# Substitutions in a minibinder against a DUF1573 domain-containing protein

The target was a DUF1573 domain-containing protein, and the binder was a helical miniprotein of 64 residues. No binding was measured; every structure and outcome here is a computed prediction.

Target sequence: MRNFFAIILVFTFGFLSHAQSGAKIEFTAKDNTIDYGTVSKNDDSGIRSFEFTNTGNEPLIIKEVKSSCGCTVPTKPTDPILPGKMGKIDVKYNMNPGPIRKTITVESNAINYEGGMVPLKIKGTVVAPEEVNMMEKKKSLPSN

Starting design: SHMLYKIKQKLKKGGVKKQELYRMKMDLLMFLDEAENPNSGASPADIATARALLAEVEELIKQQ

Folding the sequences together gives this model.
């Protein structure tokens, strides 16, 4: 009984092979939401960046980014995002006065979202130029 | 709306693949979320149709 070789090799675990295989997407913005706050077209381009990391172990592919009317996606990744690397998706709101409430949909190969479908949201309020002019006029008046 | 009509026709034909069901689900959720804005122009009939289609799509996803 001096054959130690067979005992040591038998306990190699294969359990790790498929537990977390895949791309995963994690956005920096809380609740996948960017709040513009109160902004105006004169002072704000309407552009915001959704930054994310591939927290998986396979390349992350952004297949499509879809936005609702009034919102565009000027920049999105066209190359795979390697494990541990970051990417970003830029969105541009048209800055029409009124409430901002839009959803952007990301289609990916990420396994941490159903069908790789990730909802992103933007919220806020755009003030009309007339309201900005009133604030400027009040600011230039002699103090009360 | 045109999007709701297209989804309804595709579901009526059947054989919709799982990935397209996920796209439909997200499109319907996006429509309903934005319809909460009173300026959206979504009619009550369109909202009711979208909710019914969403329930149908969710059931089909479960069956896959």
């Amino acid at each position: 009984m001096r054959n130690f070789f067979a005992i040591i090799l038998v306990f190699t675990f294969g359990f790790l092979s498929h537990a977390q295989s895949g791309a995963k997407i994690e956005f920096t913005a809380k609740d996948n939401t960017i709040d513009y706050g109160t902004v105006s077209k004169n002072d704000d381009s309407g552009i915001r960046s959704f930054e994310f990391t591939n927290t998986g172990n396979e390349p992350l592919i952004i297949k499509e980014v879809k936005s609702s009317c009034g919102c565009t996606v000027p920049t999105k990744p066209t190359d795979p995002i390697l494990p541990g690397k970051m990417g970003k998706i830029d969105v541009k709101y048209n800055m029409n006065p009124g409430p901002i409430r839009k959803t952007i949909t990301v289609e990916s190969n990420a396994i941490n979202y159903e069908g790789g479908m990730v909802p992103l949201k933007i919220k806020g309020t755009v003030v009309a130029p007339e309201e900005v002019n009133m604030m400027e006029k009040k600011k230039s008046l002699p103090s009360n | 709306s045109h999007m709701l009509y297209k989804i309804k026709q595709k579901l009526k034909k059947g054989g919709v693949k799982k990935q397209e069901l996920y796209r439909m689900k997200m499109d319907l959720l996006m429509f309903l979320d934005e319809a909460e804005n009173p300026n959206s122009g979504a009619s009550p009939a369109d909202i009711a149709t979208a909710r019914a289609l969403l329930a149908e799509v969710e059931e089909l996803i479960k069956q896959q």

The starting design laid its second helix across the target's strands and neighboring loops. At one end, binder Q19 and R23 engaged target E107, binder Y22 rested against target E114 and G115, and binder K25 formed a salt bridge with E114. In the middle, binder M26 covered target T105, M117 and P119, binder D27 paired with target K66, and binder M30 lay against target T103. At the other end, binder D33 and E36 formed salt bridges with target R101, while binder E34 hydrogen-bonded to target S68 and the backbone of T103.

Each round altered the best design so far, called the reference, and was judged against it.

Round 1. The predicted effect of E34N on binding was neutral. The glutamate had hydrogen-bonded to target S68 and the T103 backbone, whereas the shorter, uncharged asparagine only grazed target R101. Those bonds therefore seemed dispensable in the starting design, at least with a polar replacement. The reference was unchanged.

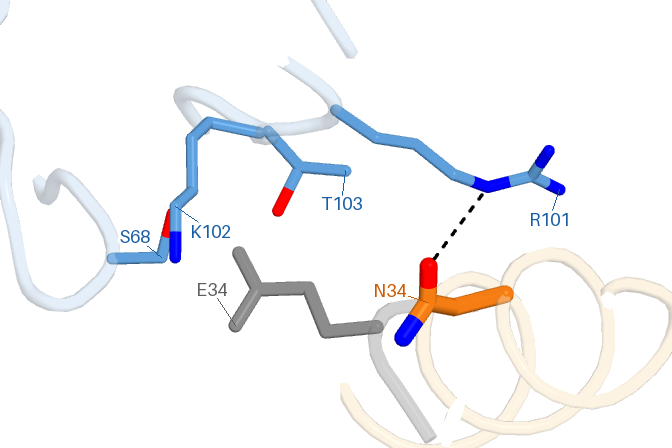
E34N near target S68, R101, K102 and T103, with the old side chain gray, the new one orange and target residues blue. Throughout, dashed lines are the polar contacts of just the one model drawn; the discussion ignores those that don't recur across predictions.

Round 2. Following M26D, the complex showed greatly impaired predicted binding. Methionine had covered target T105, M117 and P119 from the middle of helix 2, and with aspartate the binder could not be placed reliably. Burying a charge against this largely nonpolar patch would probably cost hydration without supplying a partner.

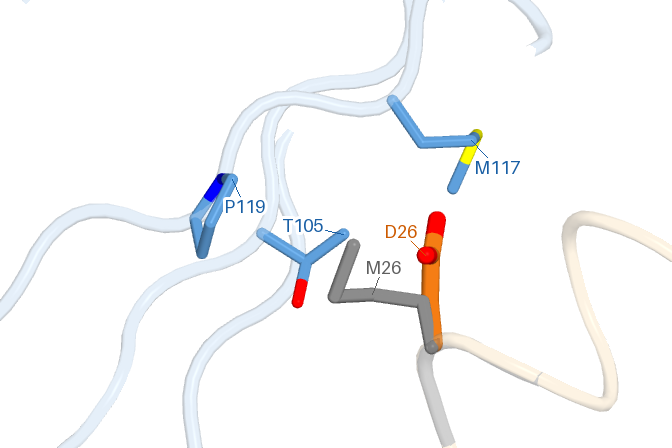
M26D laid onto the earlier design's pose, beside target T105, M117 and P119.

Round 3. The D27H/D33E variant was predicted to bind the target far worse. Binder D27 had paired with target K66, and binder D33 had held target R101 through a salt bridge and a backbone hydrogen bond. Histidine removed one negative charge and glutamate extended the reach of the other. No dependable arrangement emerged, and either substitution could have been responsible.

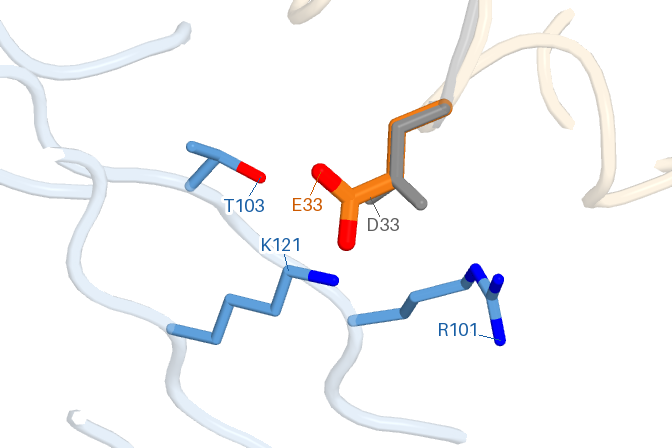
D33E laid onto the earlier design's pose, beside target R101, T103 and K121.

Round 4. Consider Q19R. It severely hurt predicted binding. Glutamine, early in helix 2, had hydrogen-bonded to target E107 and the G115 backbone, and the variant's position on the target was uncertain. Although arginine can pair with glutamate, its greater length may have been a poor match for the spacing of these two partners.

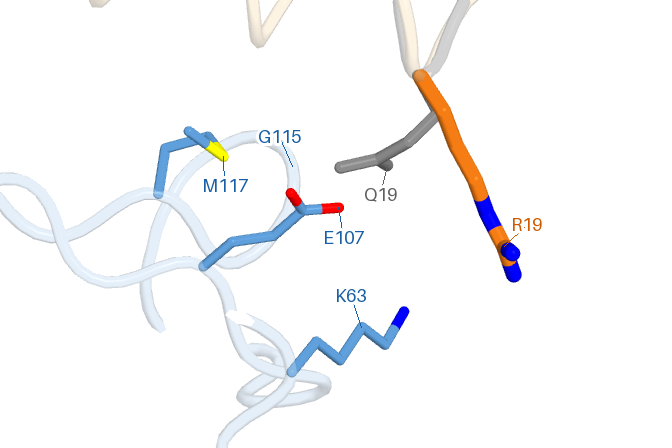
Q19R laid onto the earlier design's pose, beside target K63, E107, G115 and M117.

Round 5. As for L28D, it greatly improved predicted affinity for the target. Neither leucine nor aspartate at this helix 2 position made a lasting contact with the target, so the contacts did not explain the gain. An effect on the binder's own conformation or overall charge was possible. L28D was carried forward in the new reference.

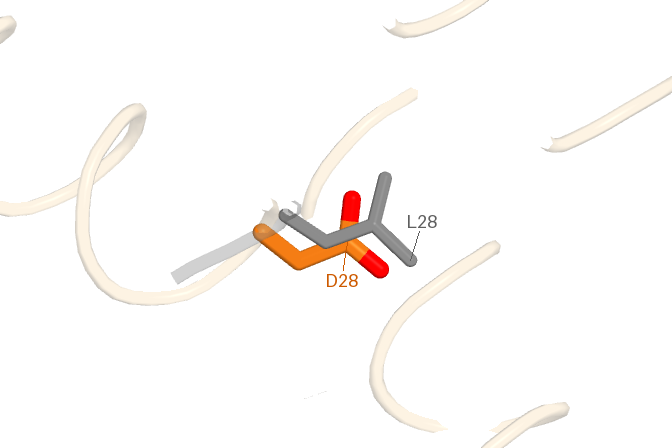
L28D, with no target residue close enough to be drawn.

Round 6. For predicted binding to the target, M26K was strongly detrimental. Where methionine had lain against target T105, M117 and P119, lysine gave no credible bound arrangement. Both charge signs had now fared badly here, suggesting that the patch preferred an uncharged partner with a substantial nonpolar surface.

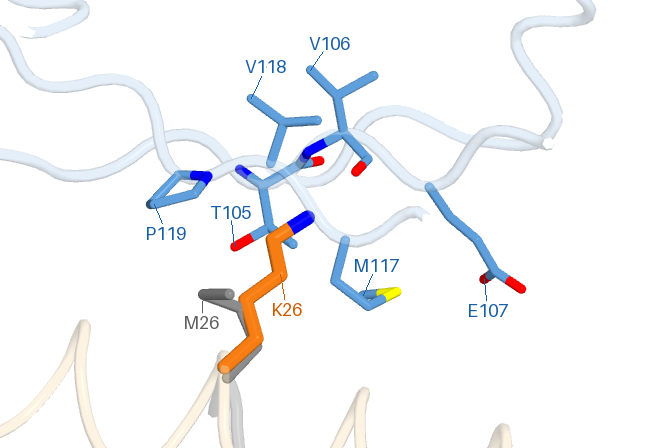
M26K laid onto the earlier design's pose, near target T105, E107, M117 and P119.

Round 7. The computed effect of M26Y/T49E on binding was favorable. Tyrosine kept the packing against target M117 and P119, gave up T105 and added a hydrogen bond to E114, a combination suited to a ring with a polar tip. Binder M30 gained contact with target S68 and binder D33 a hydrogen bond to target T103, while binder R23 lost touch with target M117. Position 49, in helix 3, had no persistent target contact before or after. Tyrosine was thus the likelier contributor, but neither substitution was tested alone, and both entered the reference.

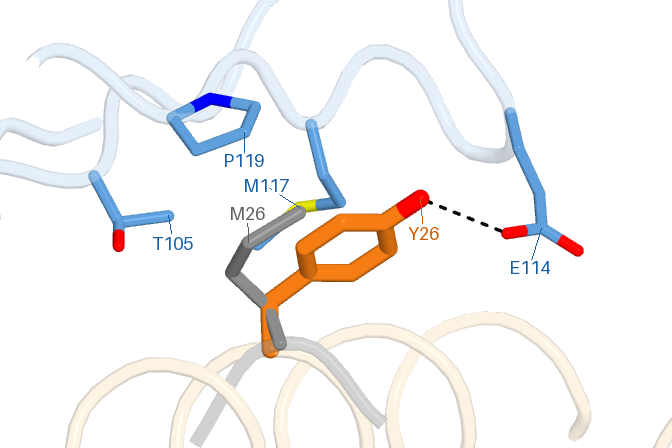
M26Y beside target T105, E114, M117 and P119.

Round 8. Following E34L, the complex showed impaired binding in the prediction. In this reference, the glutamate hydrogen-bonded to target S68 and the T103 backbone and also leaned on K102. Leucine retained only packing against S68. Since asparagine had earlier given up the same bonds without penalty, the trouble may have been a nonpolar group in polar surroundings, or the changed background.

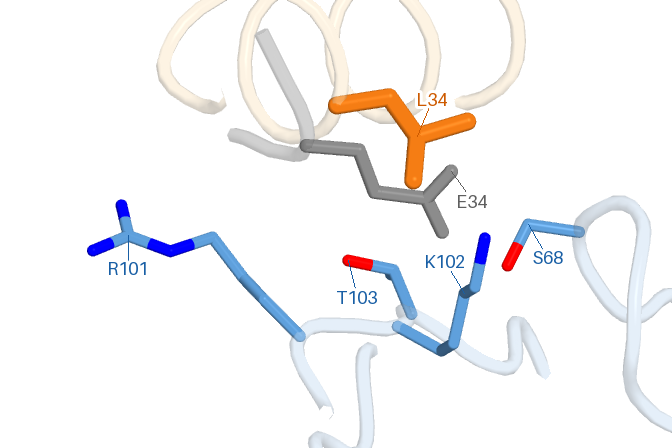
E34L beside target S68, R101, K102 and T103.

Round 9. The Y22A/Y26L variant was expected to bind the target much worse. Binder Y22 had covered target E114 and G115, while binder Y26 had reached E114, M117 and P119. With both rings gone, no trustworthy placement was found. Lost packing was a plausible cause, although the share of each substitution remained unknown.

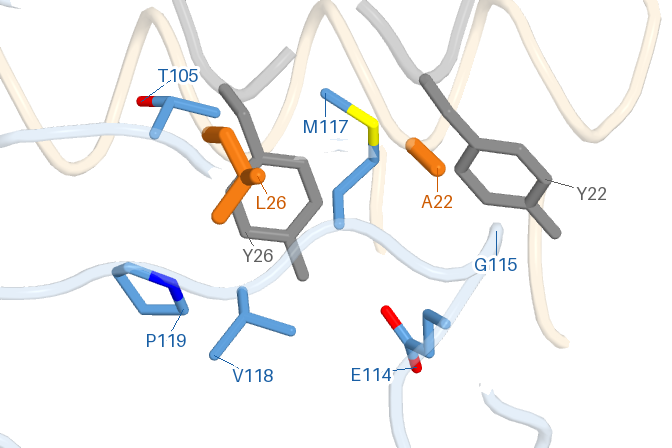
Y22A/Y26L near target E114, G115, M117 and P119.

Round 10. Take M30T next. It left predicted binding about the same. Threonine still sat against target T103, but the contact with target S68 disappeared, as did the hydrogen bond from binder D33 to T103. A long side chain appeared unnecessary at this central position, though the reference kept methionine.

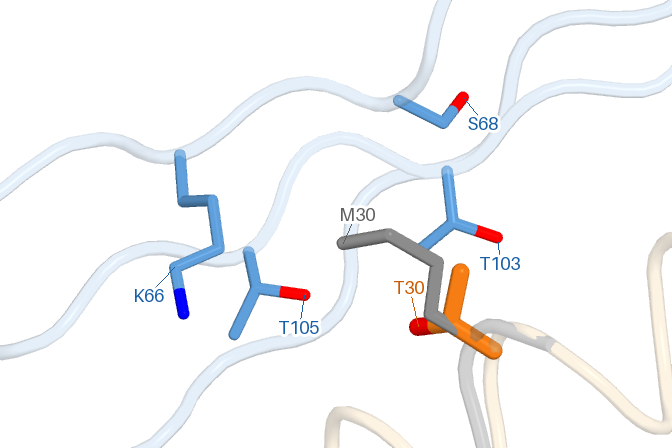
M30T beside target K66, S68, T103 and T105.

Round 11. As for K25E/N37H, it sharply weakened predicted affinity. Binder K25 had formed a salt bridge with target E114, and binder N37, in the loop after helix 2, had rested on target P99 and R101. The variant lacked a well-defined binding position. Repulsion between the new glutamate and E114 was a reasonable suspect, but the bulkier histidine could also have contributed.

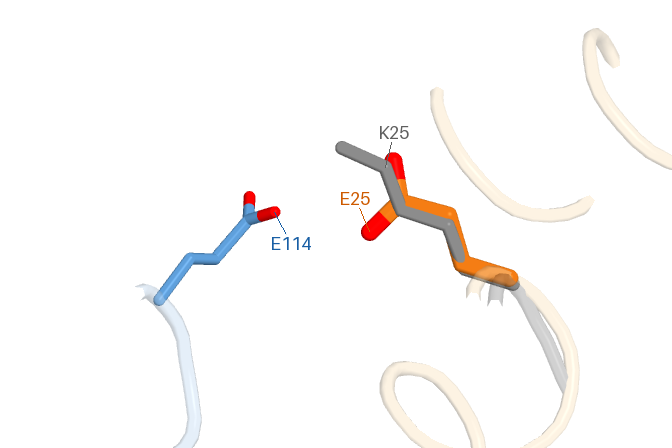
K25E laid onto the earlier design's pose, beside target E114.

Round 12. For modelled binding to the target, E36Q was highly detrimental. Glutamate at the end of helix 2 had packed against target R101 and formed a salt bridge with it. Glutamine made only a hydrogen bond, and binder D33 lost its backbone hydrogen bond to the same arginine. Because glutamine is nearly the same size as glutamate, the result pointed to the negative charge.

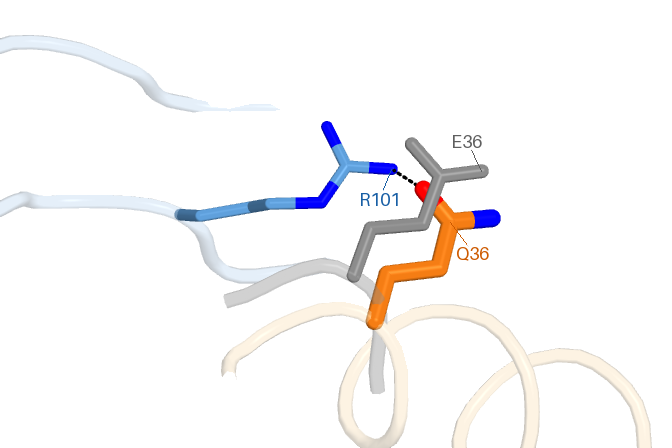
E36Q beside target R101.

Round 13. The effect of Y22F on predicted binding was neutral. Phenylalanine lay against target E114 and G115 just as tyrosine had, suggesting that the ring supplied the useful contact and the hydroxyl added little. Tyrosine stayed in the reference.

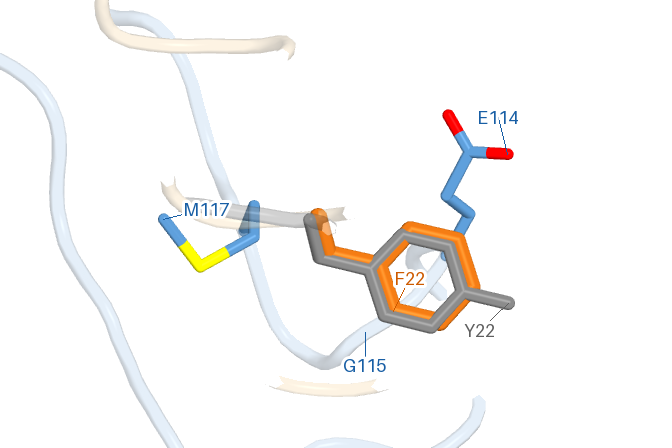
Y22F beside target E114, G115 and M117.

Round 14. Following E36V, the modelled complex showed much poorer binding. Valine could not reproduce the glutamate's salt bridge with target R101, and the binder had no convincing placement. Together with E36Q, this supported a need for an acid here, although valine's weak preference for helices may have added to the cost.

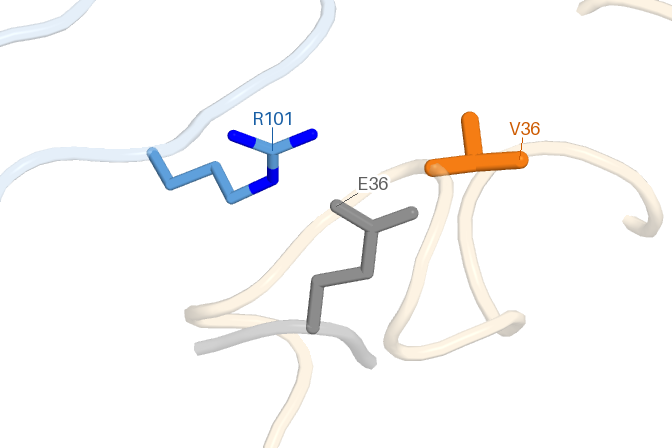
E36V laid onto the earlier design's pose, beside target R101.

Round 15. The M30A variant was predicted to bind the target better. Alanine kept the contact with target T103 and lost that with S68, and binder D33 lost its hydrogen bond to T103. Threonine had produced the same changes without a gain, so contacts alone did not account for the result. Alanine's small size or strong helix preference may have helped. M30A joined the reference.

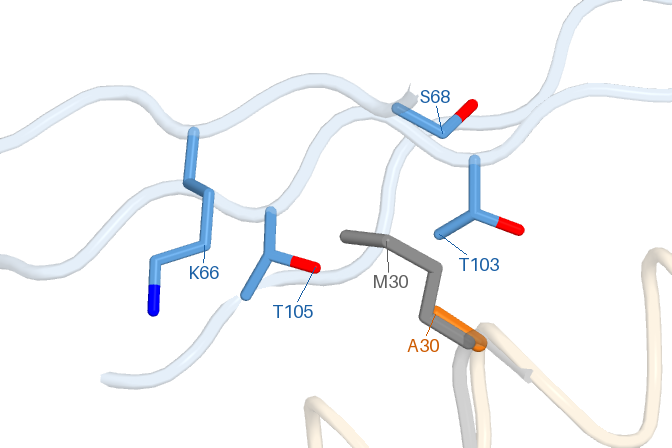
M30A beside target K66, S68, T103 and T105.

Round 16. Consider E34L again, now alongside A30. It badly hurt predicted binding. The glutamate had still engaged target S68, K102 and the T103 backbone, and this time the leucine variant could not be positioned with confidence. The larger penalty suggested that a substitution's cost depended on its neighbors, here a residue one helical turn away.

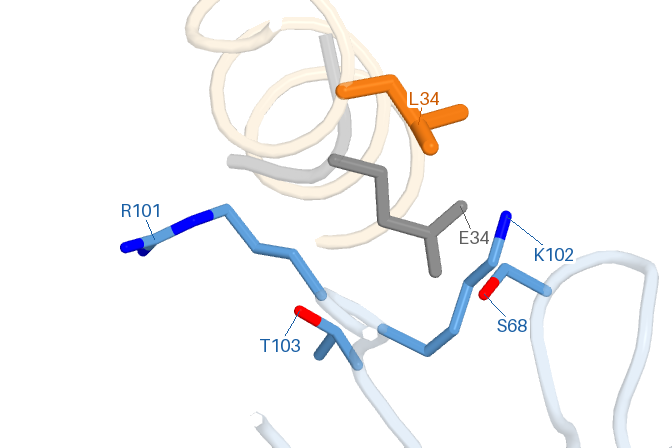
E34L near target S68, R101, K102 and T103.

Round 17. Turning to Y22K, it greatly weakened computed affinity for the target. Tyrosine had covered target E114 and G115, and lysine yielded no reliable complex, despite the prospect of pairing with E114. Given that phenylalanine had been tolerated, this target loop seemed to favor a flat ring over a flexible, charged chain at position 22.

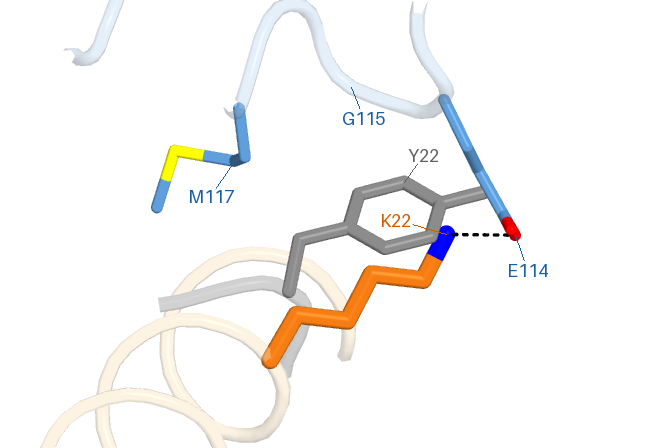
Y22K beside target E114, G115 and M117.

Round 18. For predicted binding, E34L/E36D was severely detrimental. The pair replaced one glutamate that engaged target S68, K102 and T103 and shortened another that paired with target R101, leaving the binder's placement unresolved. E34L alone had already been very costly in this reference, so the round could not show whether aspartate would serve at position 36.

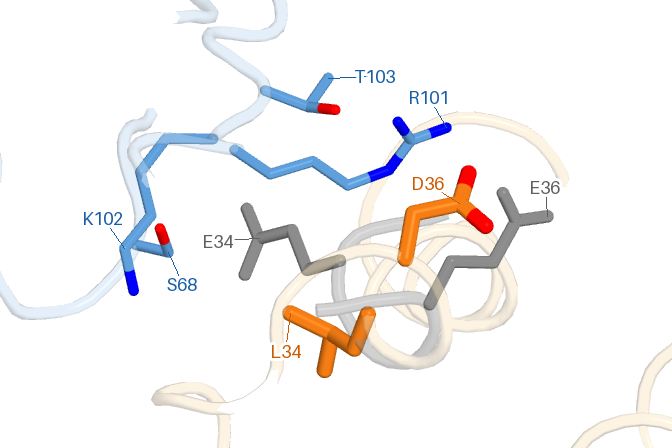
E34L/E36D laid onto the earlier design's pose, beside target S68, R101, K102 and T103.

Round 19. The predicted effect of E34P on binding was strongly detrimental. Proline could not supply the glutamate's hydrogen bonds to target S68 and T103, and no clear bound arrangement emerged. Unlike the tolerated asparagine, it also lacks a backbone amide hydrogen and may have distorted the end of helix 2.

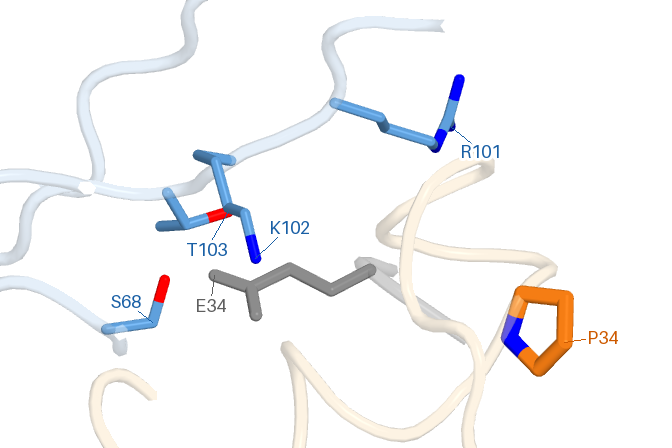
E34P laid onto the earlier design's pose, beside target S68, R101, K102 and T103.

The best design overall was the reference from round 15, carrying M26Y/L28D/M30A/T49E. It was predicted to bind far better than the starting design, and its interface was modelled with confidence.

Final design: SHMLYKIKQKLKKGGVKKQELYRMKYDDLAFLDEAENPNSGASPADIAEARALLAEVEELIKQQ

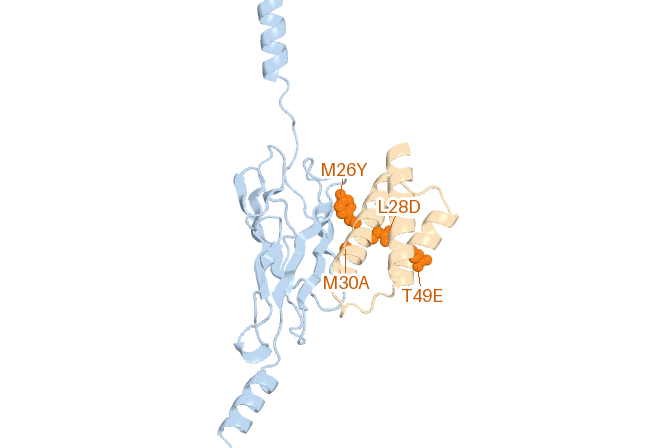
The final complex, with the target pale blue, the binder pale orange and the side chains that differ from the start as orange spheres.

Against this target, the predictions favored a helix with basic residues near one end, aromatic packing beside them and acids at the other end. Binder Q19 and R23 met target E107, and binder K25 paired with target E114. Position 22 accepted either tyrosine or phenylalanine over target E114 and G115. Position 26 suited a large, uncharged side chain over target M117 and P119, with tyrosine also reaching E114. Position 30 did best with alanine against target T103.

Among the binder's acids, D27 paired with target K66, D33 with target R101 and K121, and E36 with R101, where the evidence for charge was clearest. Binder position 34 favored a polar residue near target S68 and T103, and binder N37 added packing against target P99 and R101. Aspartate at binder position 28 was strongly favored despite having no steady partner on the target.

The predictions argued against a charge at position 26, arginine at 19, lysine at 22, leucine or proline at 34, and loss of the acid at 36. D27H/D33E, Y22A/Y26L and K25E/N37H were also disfavored, though they were tested only as pairs.